# Fitting a helical minibinder to a Marasmius oreades lectin-domain protein

The surface covered by this binder consisted of strands bearing aromatic side chains, bordered by loops that supplied prolines, polar groups and charges. It belonged to a ricin B lectin domain-containing protein from Marasmius oreades, and the sequence used may represent one domain. All structures and binding effects described here were predicted by computation, and none was measured experimentally.

Target sequence: MPLESGDYFILAAHTPGHIYPVARMNDAYPQPVLKYNKAVRPEIATWEVKSLSDTNTYYLYNGGKPAACMNNFVWLNETQQVWRIEPASDEGKFIILSEDRKFGWVAPDGEDAIECRDNVEPSLFEIYAADT

Starting minibinder, 78 residues: SSEEYALEYFSAFLRAFAEAMPLFSPELREKLSRKLIKILVDYLRAMDEAETEEEIEKAAKKFEKKMEELAKEIEEAA

Modelled complex:
Amino acid sequence: MPLESGDYFILAAHTPGHIYPVARMNDAYPQPVLKYNKAVRPEIATWEVKSLSDTNTYYLYNGGKPAACMNNFVWLNETQQVWRIEPASDEGKFIILSEDRKFGWVAPDGEDAIECRDNVEPSLFEIYAADT
Amino acid sequence: SSEEYALEYFSAFLRAFAEAMPLFSPELREKLSRKLIKILVDYLRAMDEAETEEEIEKAAKKFEKKMEELAKEIEEAA
């Protein structure tokens, strides 16, 4: 079922436990998007998901700044990018891809930046409504 | 505060970094980006663990030193 526009939490789901939020660091831009190995303030973990006309296509924002792939990492800055958020074969999990499906979000094992890479299997994420 | 100053420096550096990236191969862009991100993540971790003003200042000075080293590496590669 496609995500509706709204506010969400995104959690890395490929490591043991799924309380590992994907979030910004602070309010200084530009910045990379991180996967944390701990709970963080809901404010920095809240993603505004804006659905587009094509099925399963979205803009993603955190702290009012759009997420885009730059140099194989996901950054929050001024560049808007269309993302695909598609259900994975695992029930209740998603993959996040570039519009052409060539790049996907890859979550590191440790606390570190989310990558956007080609030719690598994308990581699994759980996505929950954050509101309300 | 030293944390606010360090993050302002990071933001200015990143803008200069983005301007320089078209000069480099995709492989070098990724390598330099990974170094930059490691410096930032190490700084954030050190700030999370810091309990005293001395530890906070030490983390900020290390961050600034590492950023200066990276800036020099970028300059030499260009």

In the starting model, binder helix 1 lay against target A28, Y29, P30 and W75. Helix 2 crossed target M25, P32, F73 and W75 and formed salt bridges with target K38, E115 and R117.

## The two helices facing the target

Trial 1 made E27G and I39A in helix 2, where neither original residue touched the target consistently. The pair was predicted to be harmless but offered no gain, and it was dropped. The replacements also stayed clear of the target, which probably explained the indifference.

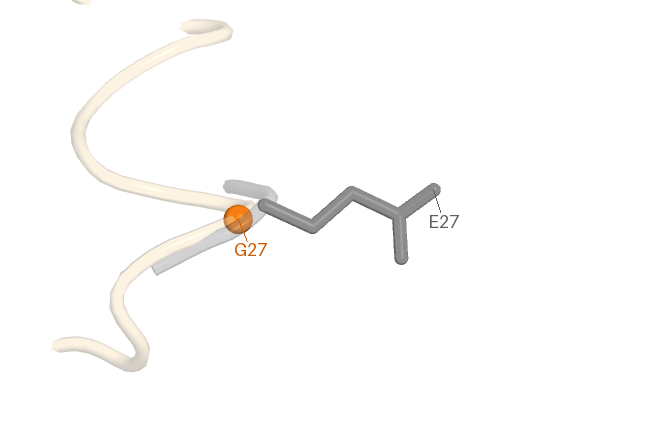
Binder edit E27G, with no target residue near enough to draw; close-ups show old side chains in gray, new ones in orange and target residues in blue. In every panel, a dashed line is a polar contact in that particular model; only those that persist from model to model count as bonds in the text.

Trial 2 made L40Y, replacing a helix 2 leucine that rested on target M25 and P32. It ranked worse than the start. The tyrosine met target Q31 and P32, and binder D48 lost its salt bridge to target K38. A rigid ring with a hydroxyl may have fitted this nonpolar spot less well.

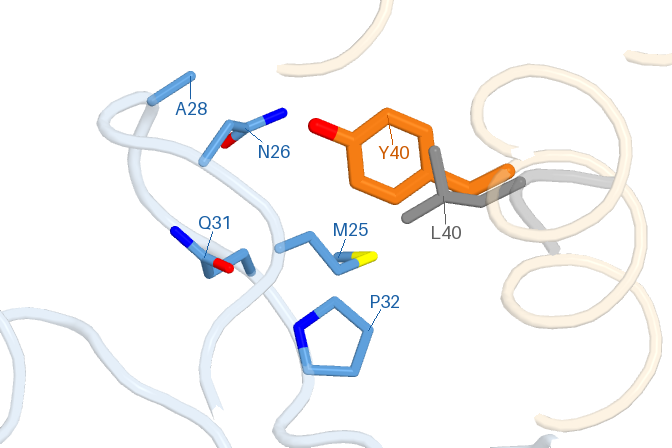
Binder edit L40Y with target M25, N26, A28, Q31 and P32.

Trial 3 combined E8R and A18N, at helix 1 positions without lasting target contacts. It came out ahead in the prediction and became the best design so far. Binder R8 remained unengaged, but N18 reached target M70 and hydrogen-bonded to target N71. That made A18N the likelier contributor, although the edits were not separated.

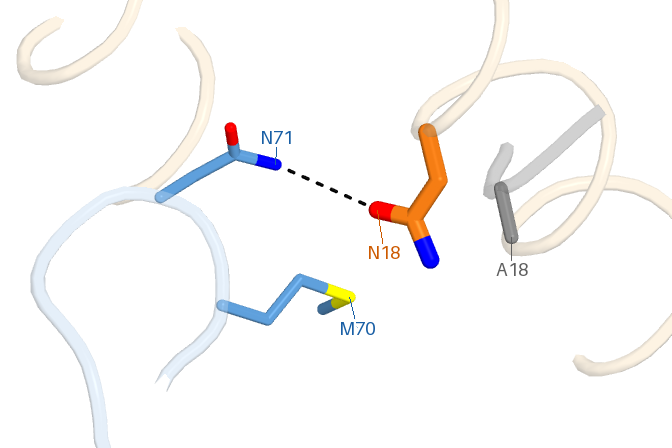
Binder edit A18N beside target M70 and N71.

Trial 4 made E3D and N18D in helix 1, and S33D and R45L in helix 2. Binder E3 had grazed target A28, N18 had met target M70 and N71, S33 had touched target F73, and R45 had lain on target M25 while pairing with target E111. The result was a large predicted loss. Binder D33 gained a hydrogen bond to target N71, but D18 lost its own, L45 could not form a salt bridge, and the binder shifted. Added negative charge may have suited this partly acidic surface poorly.

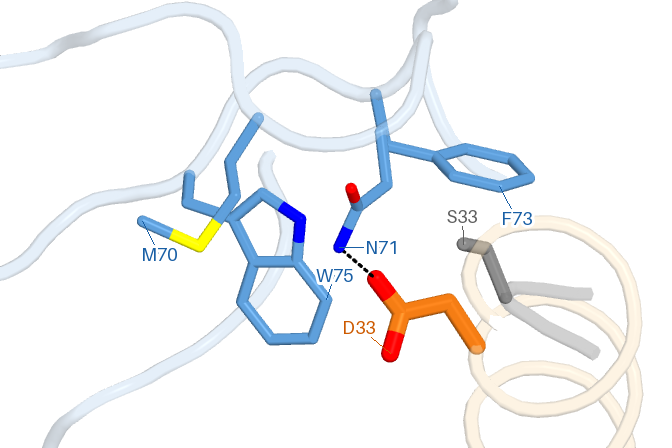
Binder edit S33D among target M70, N71, F73 and W75.

Trial 5 made F10L, L14V, N18D and E30Y. Binder F10 and L14 had covered target P30 and W75, N18 had engaged target M70 and N71, and E30 had paired with target R117 near target E115. The ranking was essentially unchanged, and the edits were not kept. Binder L10 only brushed target P30, while V14 met target P30 and M70, and D18 retained the asparagine's contacts. Binder Y30 lay against target F73, E115 and R117, hydrogen-bonding to the glutamate. Gains on helix 2 may have offset losses on helix 1.

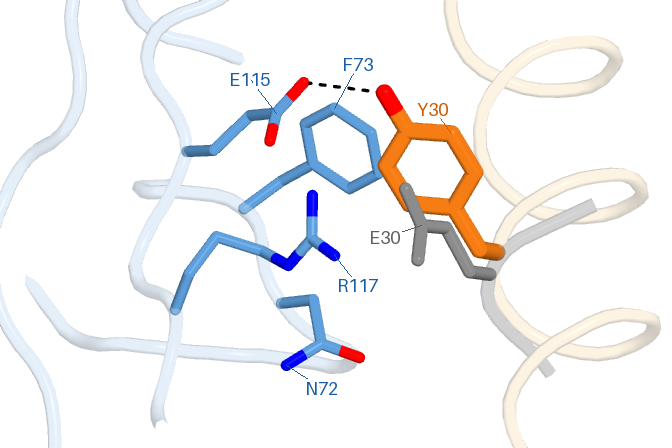
Binder edit E30Y with target N72, F73, E115 and R117.

## Helix 2, the aromatic patch and its charged rim

Trial 6 made I37M, where the isoleucine sat among target P32, F73, W75 and A113. This was a far poorer predicted binder than the best design so far. Methionine reached the same neighbors, but the binder moved, and its L7 and F10 lost contacts. The compact, branched isoleucine probably set a spacing that a longer side chain could not preserve.

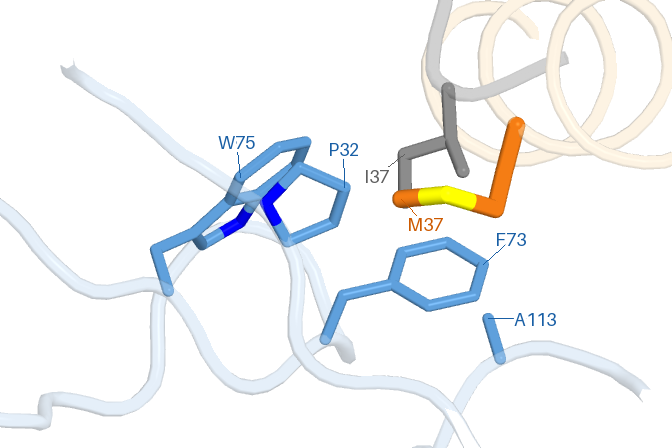
Binder edit I37M amid target P32, F73, W75 and A113.

Trial 7 made F10I, F17Q, R34L and V41F. Binder F10 had touched target P30 and W75, F17 had skimmed target N71, R34 had lain on target F73 and paired with target E115, and V41 had met target M25. The set was predicted to be very harmful. No reliable binding arrangement emerged, so new contacts could not be assigned. Removal of the salt bridge and crowding at binder position 41 were possible causes.

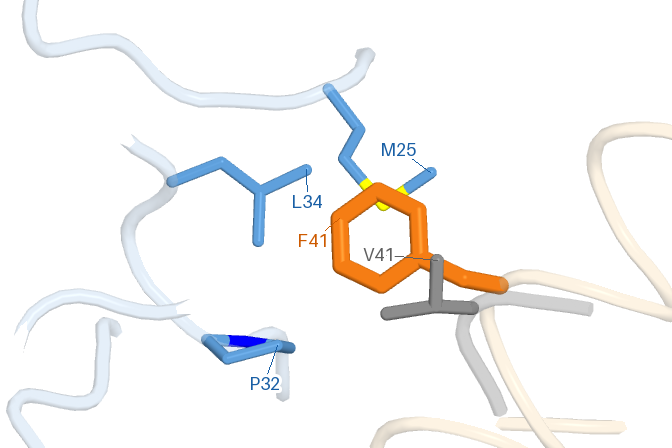
Binder edit V41F, overlaid on the earlier design's pose, with target M25, P32 and L34.

Trial 8 made E30K, reversing a charge that had been attracted to target R117 and repelled by target E115. It ranked far worse. Lysine swapped those relationships, pairing with target E115 while sitting near target R117. The contacts alone did not explain so large a loss, though another positive charge near binder R34 may have been unfavorable.

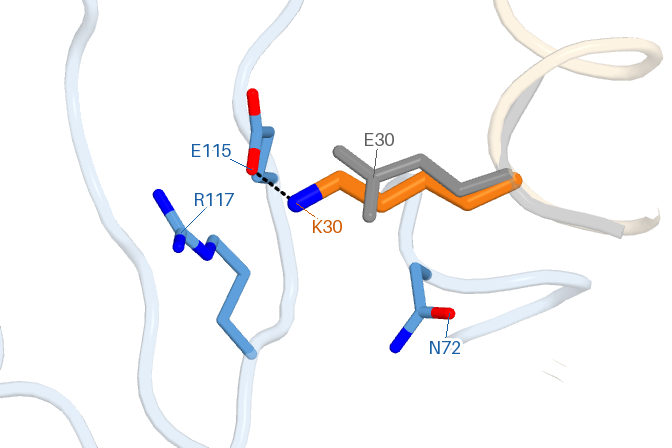
Binder edit E30K near target N72, E115 and R117.

Trial 9 made I37Y, again replacing the isoleucine nestled against target P32, F73, W75 and A113. It came out far behind in the prediction. Tyrosine kept those neighbors, reached target L34 and hydrogen-bonded to the backbone of target V33, but the binder shifted and its F10 and V41 lost contacts. As with methionine, a larger residue seemed to disturb the fit elsewhere.

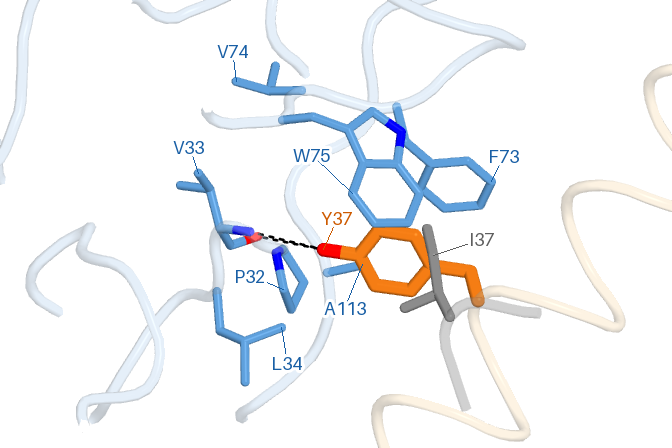
Binder edit I37Y with target P32, V33, L34, F73, W75 and A113.

## Helix 1 and the target's loops

Trial 10 made N18L, replacing the asparagine that touched target M70 and hydrogen-bonded to target N71. The edit was predicted to be helpful and was carried forward. Leucine settled on target P30 and the binder repositioned: its L7 reached target N26, its S11 hydrogen-bonded to the backbone of target A28, and its F10 left target P30 and W75. Nonpolar packing and the new seating of helix 1 apparently outweighed what was lost.

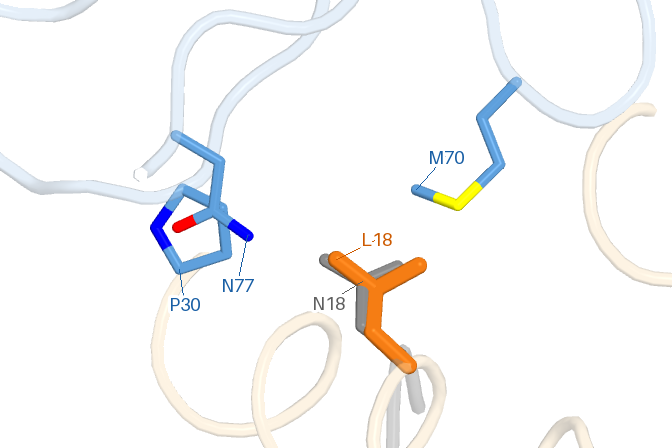
Binder edit N18L, with the old binder overlaid on the new pose, near target P30, M70 and N77.

Trial 11 paired L18K with L44Y. Binder L18 had rested on target P30, while L44 in helix 2 had lightly touched target M25 and L34. A large predicted loss followed. Binder K18 met target M70 and Y44 met target M25 and N26, but the pose changed, undoing the recently gained contacts of binder L7 and S11. Either the charge or the added bulk could have displaced helix 1.

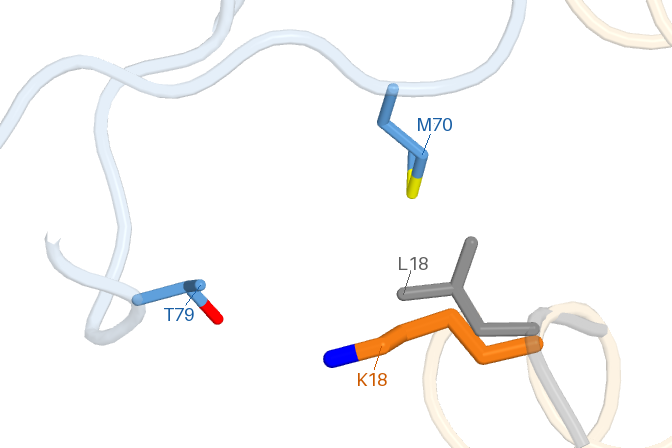
Binder edit L18K, with the old binder overlaid on the new pose, beside target M70 and T79.

Trial 12 made L7V, shortening the side chain that touched target N26. It ranked worse than the best design so far. Valine contacted target A28 instead, and binder S11 lost its hold on target A28 and Y29, including the backbone hydrogen bond. Leucine's reach probably helped align helix 1 with this loop.

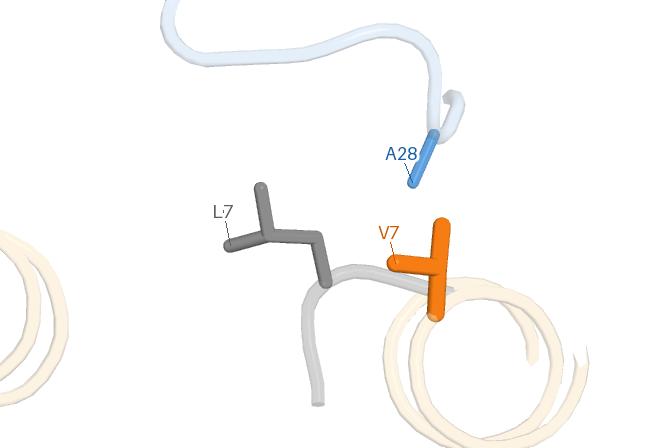
Binder edit L7V and target A28, with the old binder overlaid on the new pose.

Trial 13 made E30T and L40M in helix 2. Binder E30 had by then been touching and hydrogen-bonding to target N72, and L40 had lain against target M25 and P32. The variant was a much poorer predicted binder. Threonine kept the hydrogen bond and methionine kept the leucine's partners, yet binder L7 and S11 lost contacts with target N26 and A28. A change on helix 2 may have unseated helix 1, though neither edit could be singled out.

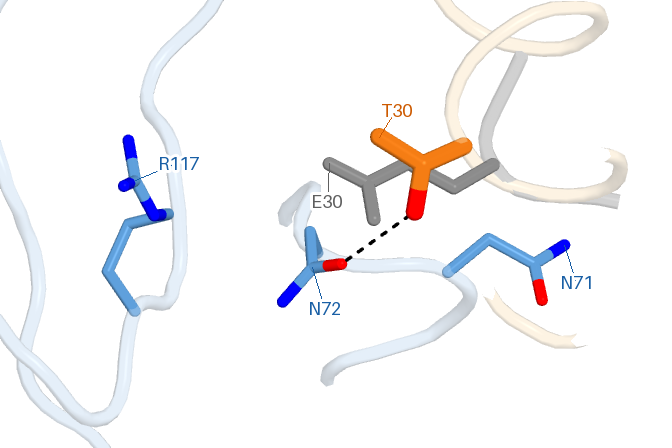
Binder edit E30T with target N71, N72 and R117.

## The nonpolar center and the acidic loop

Trial 14 made L14M, F24L, K38R and I56V in the binder. Its L14 had touched target P30, Q31 and W75, whereas its F24 in a loop, K38 in helix 2 and I56 in helix 3 had no persistent target partners. The set gave a predicted gain and became the best design so far. Binder M14 spanned target P30, M70 and W75, R38 formed a salt bridge with target D112, and F10 returned to target W75. Binder L24 and V56 stayed off the interface. The flexible methionine and longer-reaching arginine were plausible contributors, but neither was tested alone.

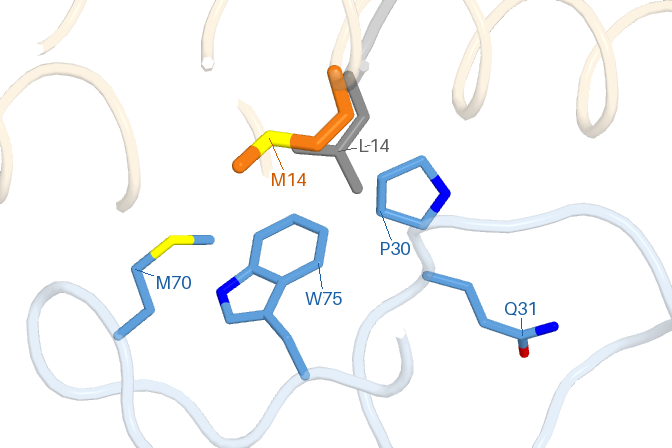
Binder edit L14M among target P30, Q31, M70 and W75.

Trial 15 made E3L in helix 1 and A60D in helix 3, both at positions that did not engage the target. It came out level in the prediction and was not retained. Neither new residue found a target partner, probably leaving the interface unaffected.

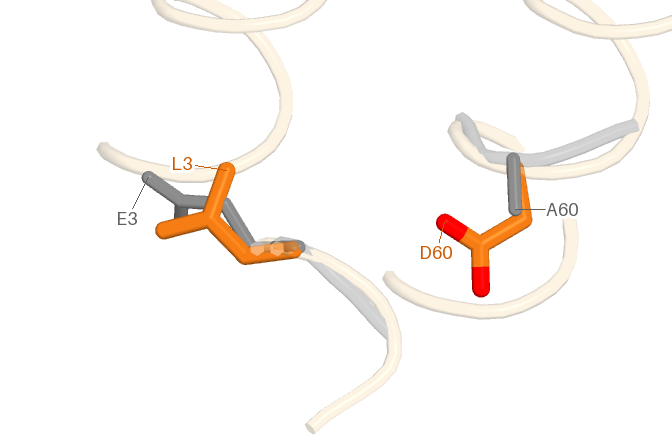
Binder edits E3L and A60D, with no target residue near enough to draw.

Trial 16 made R15E, M21H, E30L and V41R. Binder R15 had touched target P30 and hydrogen-bonded to the backbone of target Y29, while binder M21, E30 and V41 had met target M70, N72 and D112, respectively. The combination ranked far worse. Binder R41 paired with target D112, H21 hydrogen-bonded to target N71, and L30 stayed on target N72. However, binder E15 disengaged, S11 traded its backbone bonds with target A28 and P30 for target Y29, and D48 lost its bridge to target K38. The new polar contacts apparently could not repay those disruptions.

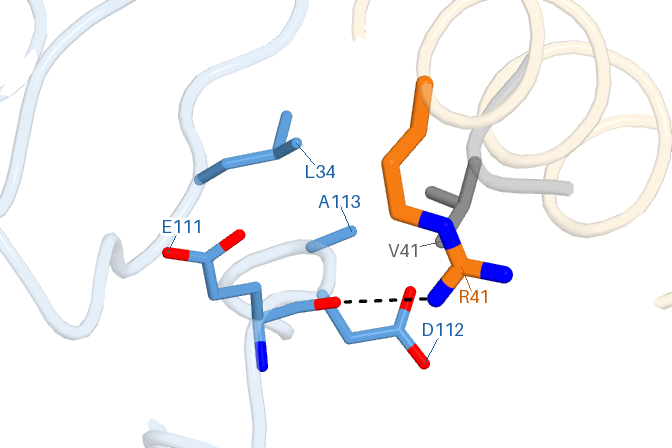
Binder edit V41R with target L34, E111, D112 and A113.

Trial 17 made F10P, replacing a ring that lay against target P32 and W75. It was predicted to be strongly harmful. Proline made no lasting contact, the binder moved, and its L7 and S11 lost interactions with the target loop. Since proline lacks a backbone amide hydrogen, it probably distorted helix 1 as well as removing the aromatic packing.

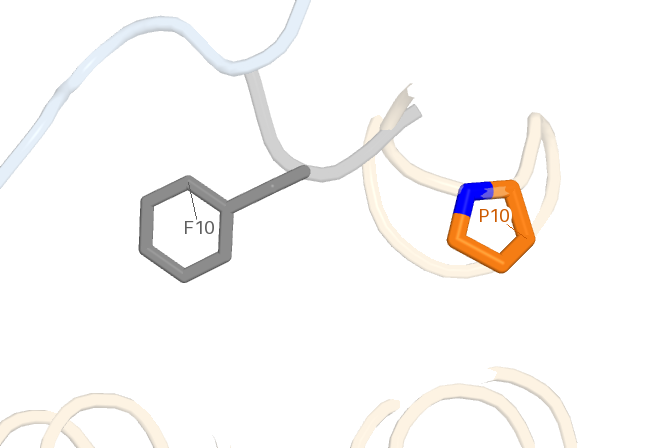
Binder edit F10P, with the old binder overlaid on the new pose and no target residue near enough to draw.

## The whole interface

The overall best design came from trial 14 and ranked far better than the start. It carried E8R, L14M, A18L (by way of asparagine), F24L, K38R and I56V, and its interface was modelled with confidence.

Final sequence: SSEEYALRYFSAFMRAFLEAMPLLSPELREKLSRKLIRILVDYLRAMDEAETEEEVEKAAKKFEKKMEELAKEIEEAA

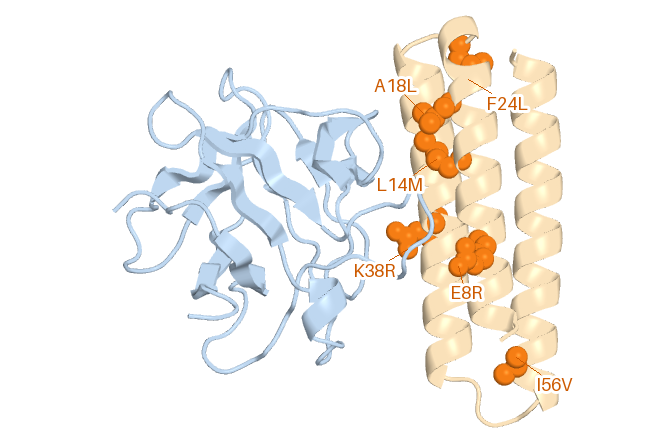
The final complex, with the target pale blue, the binder pale orange and side chains that differ from the start as orange spheres.

The predictions favored a closely fitted nonpolar center. That meant a compact isoleucine at binder position 37 against target P32, F73, W75 and A113, and leucine at 40 against target M25 and P32. On helix 1, binder F10, M14, L18 and M21 together covered target P30, P32, M70 and W75, with leucine at 18 supported by an isolated edit. Leucine was preferred to valine at binder position 7, beside the hydrogen bonds from binder S11 and R15 to the target backbone.

Around the rim, the favored design paired binder R34 with target E115, binder R38 with target D112, and binder D48 with target K38, and kept binder E30 against target N72. The predictions argued against methionine or tyrosine at binder position 37, tyrosine at 40, lysine at 30 and proline at 10. They also repeatedly disfavored variants that kept or added local contacts while loosening helix 1 from the target loop.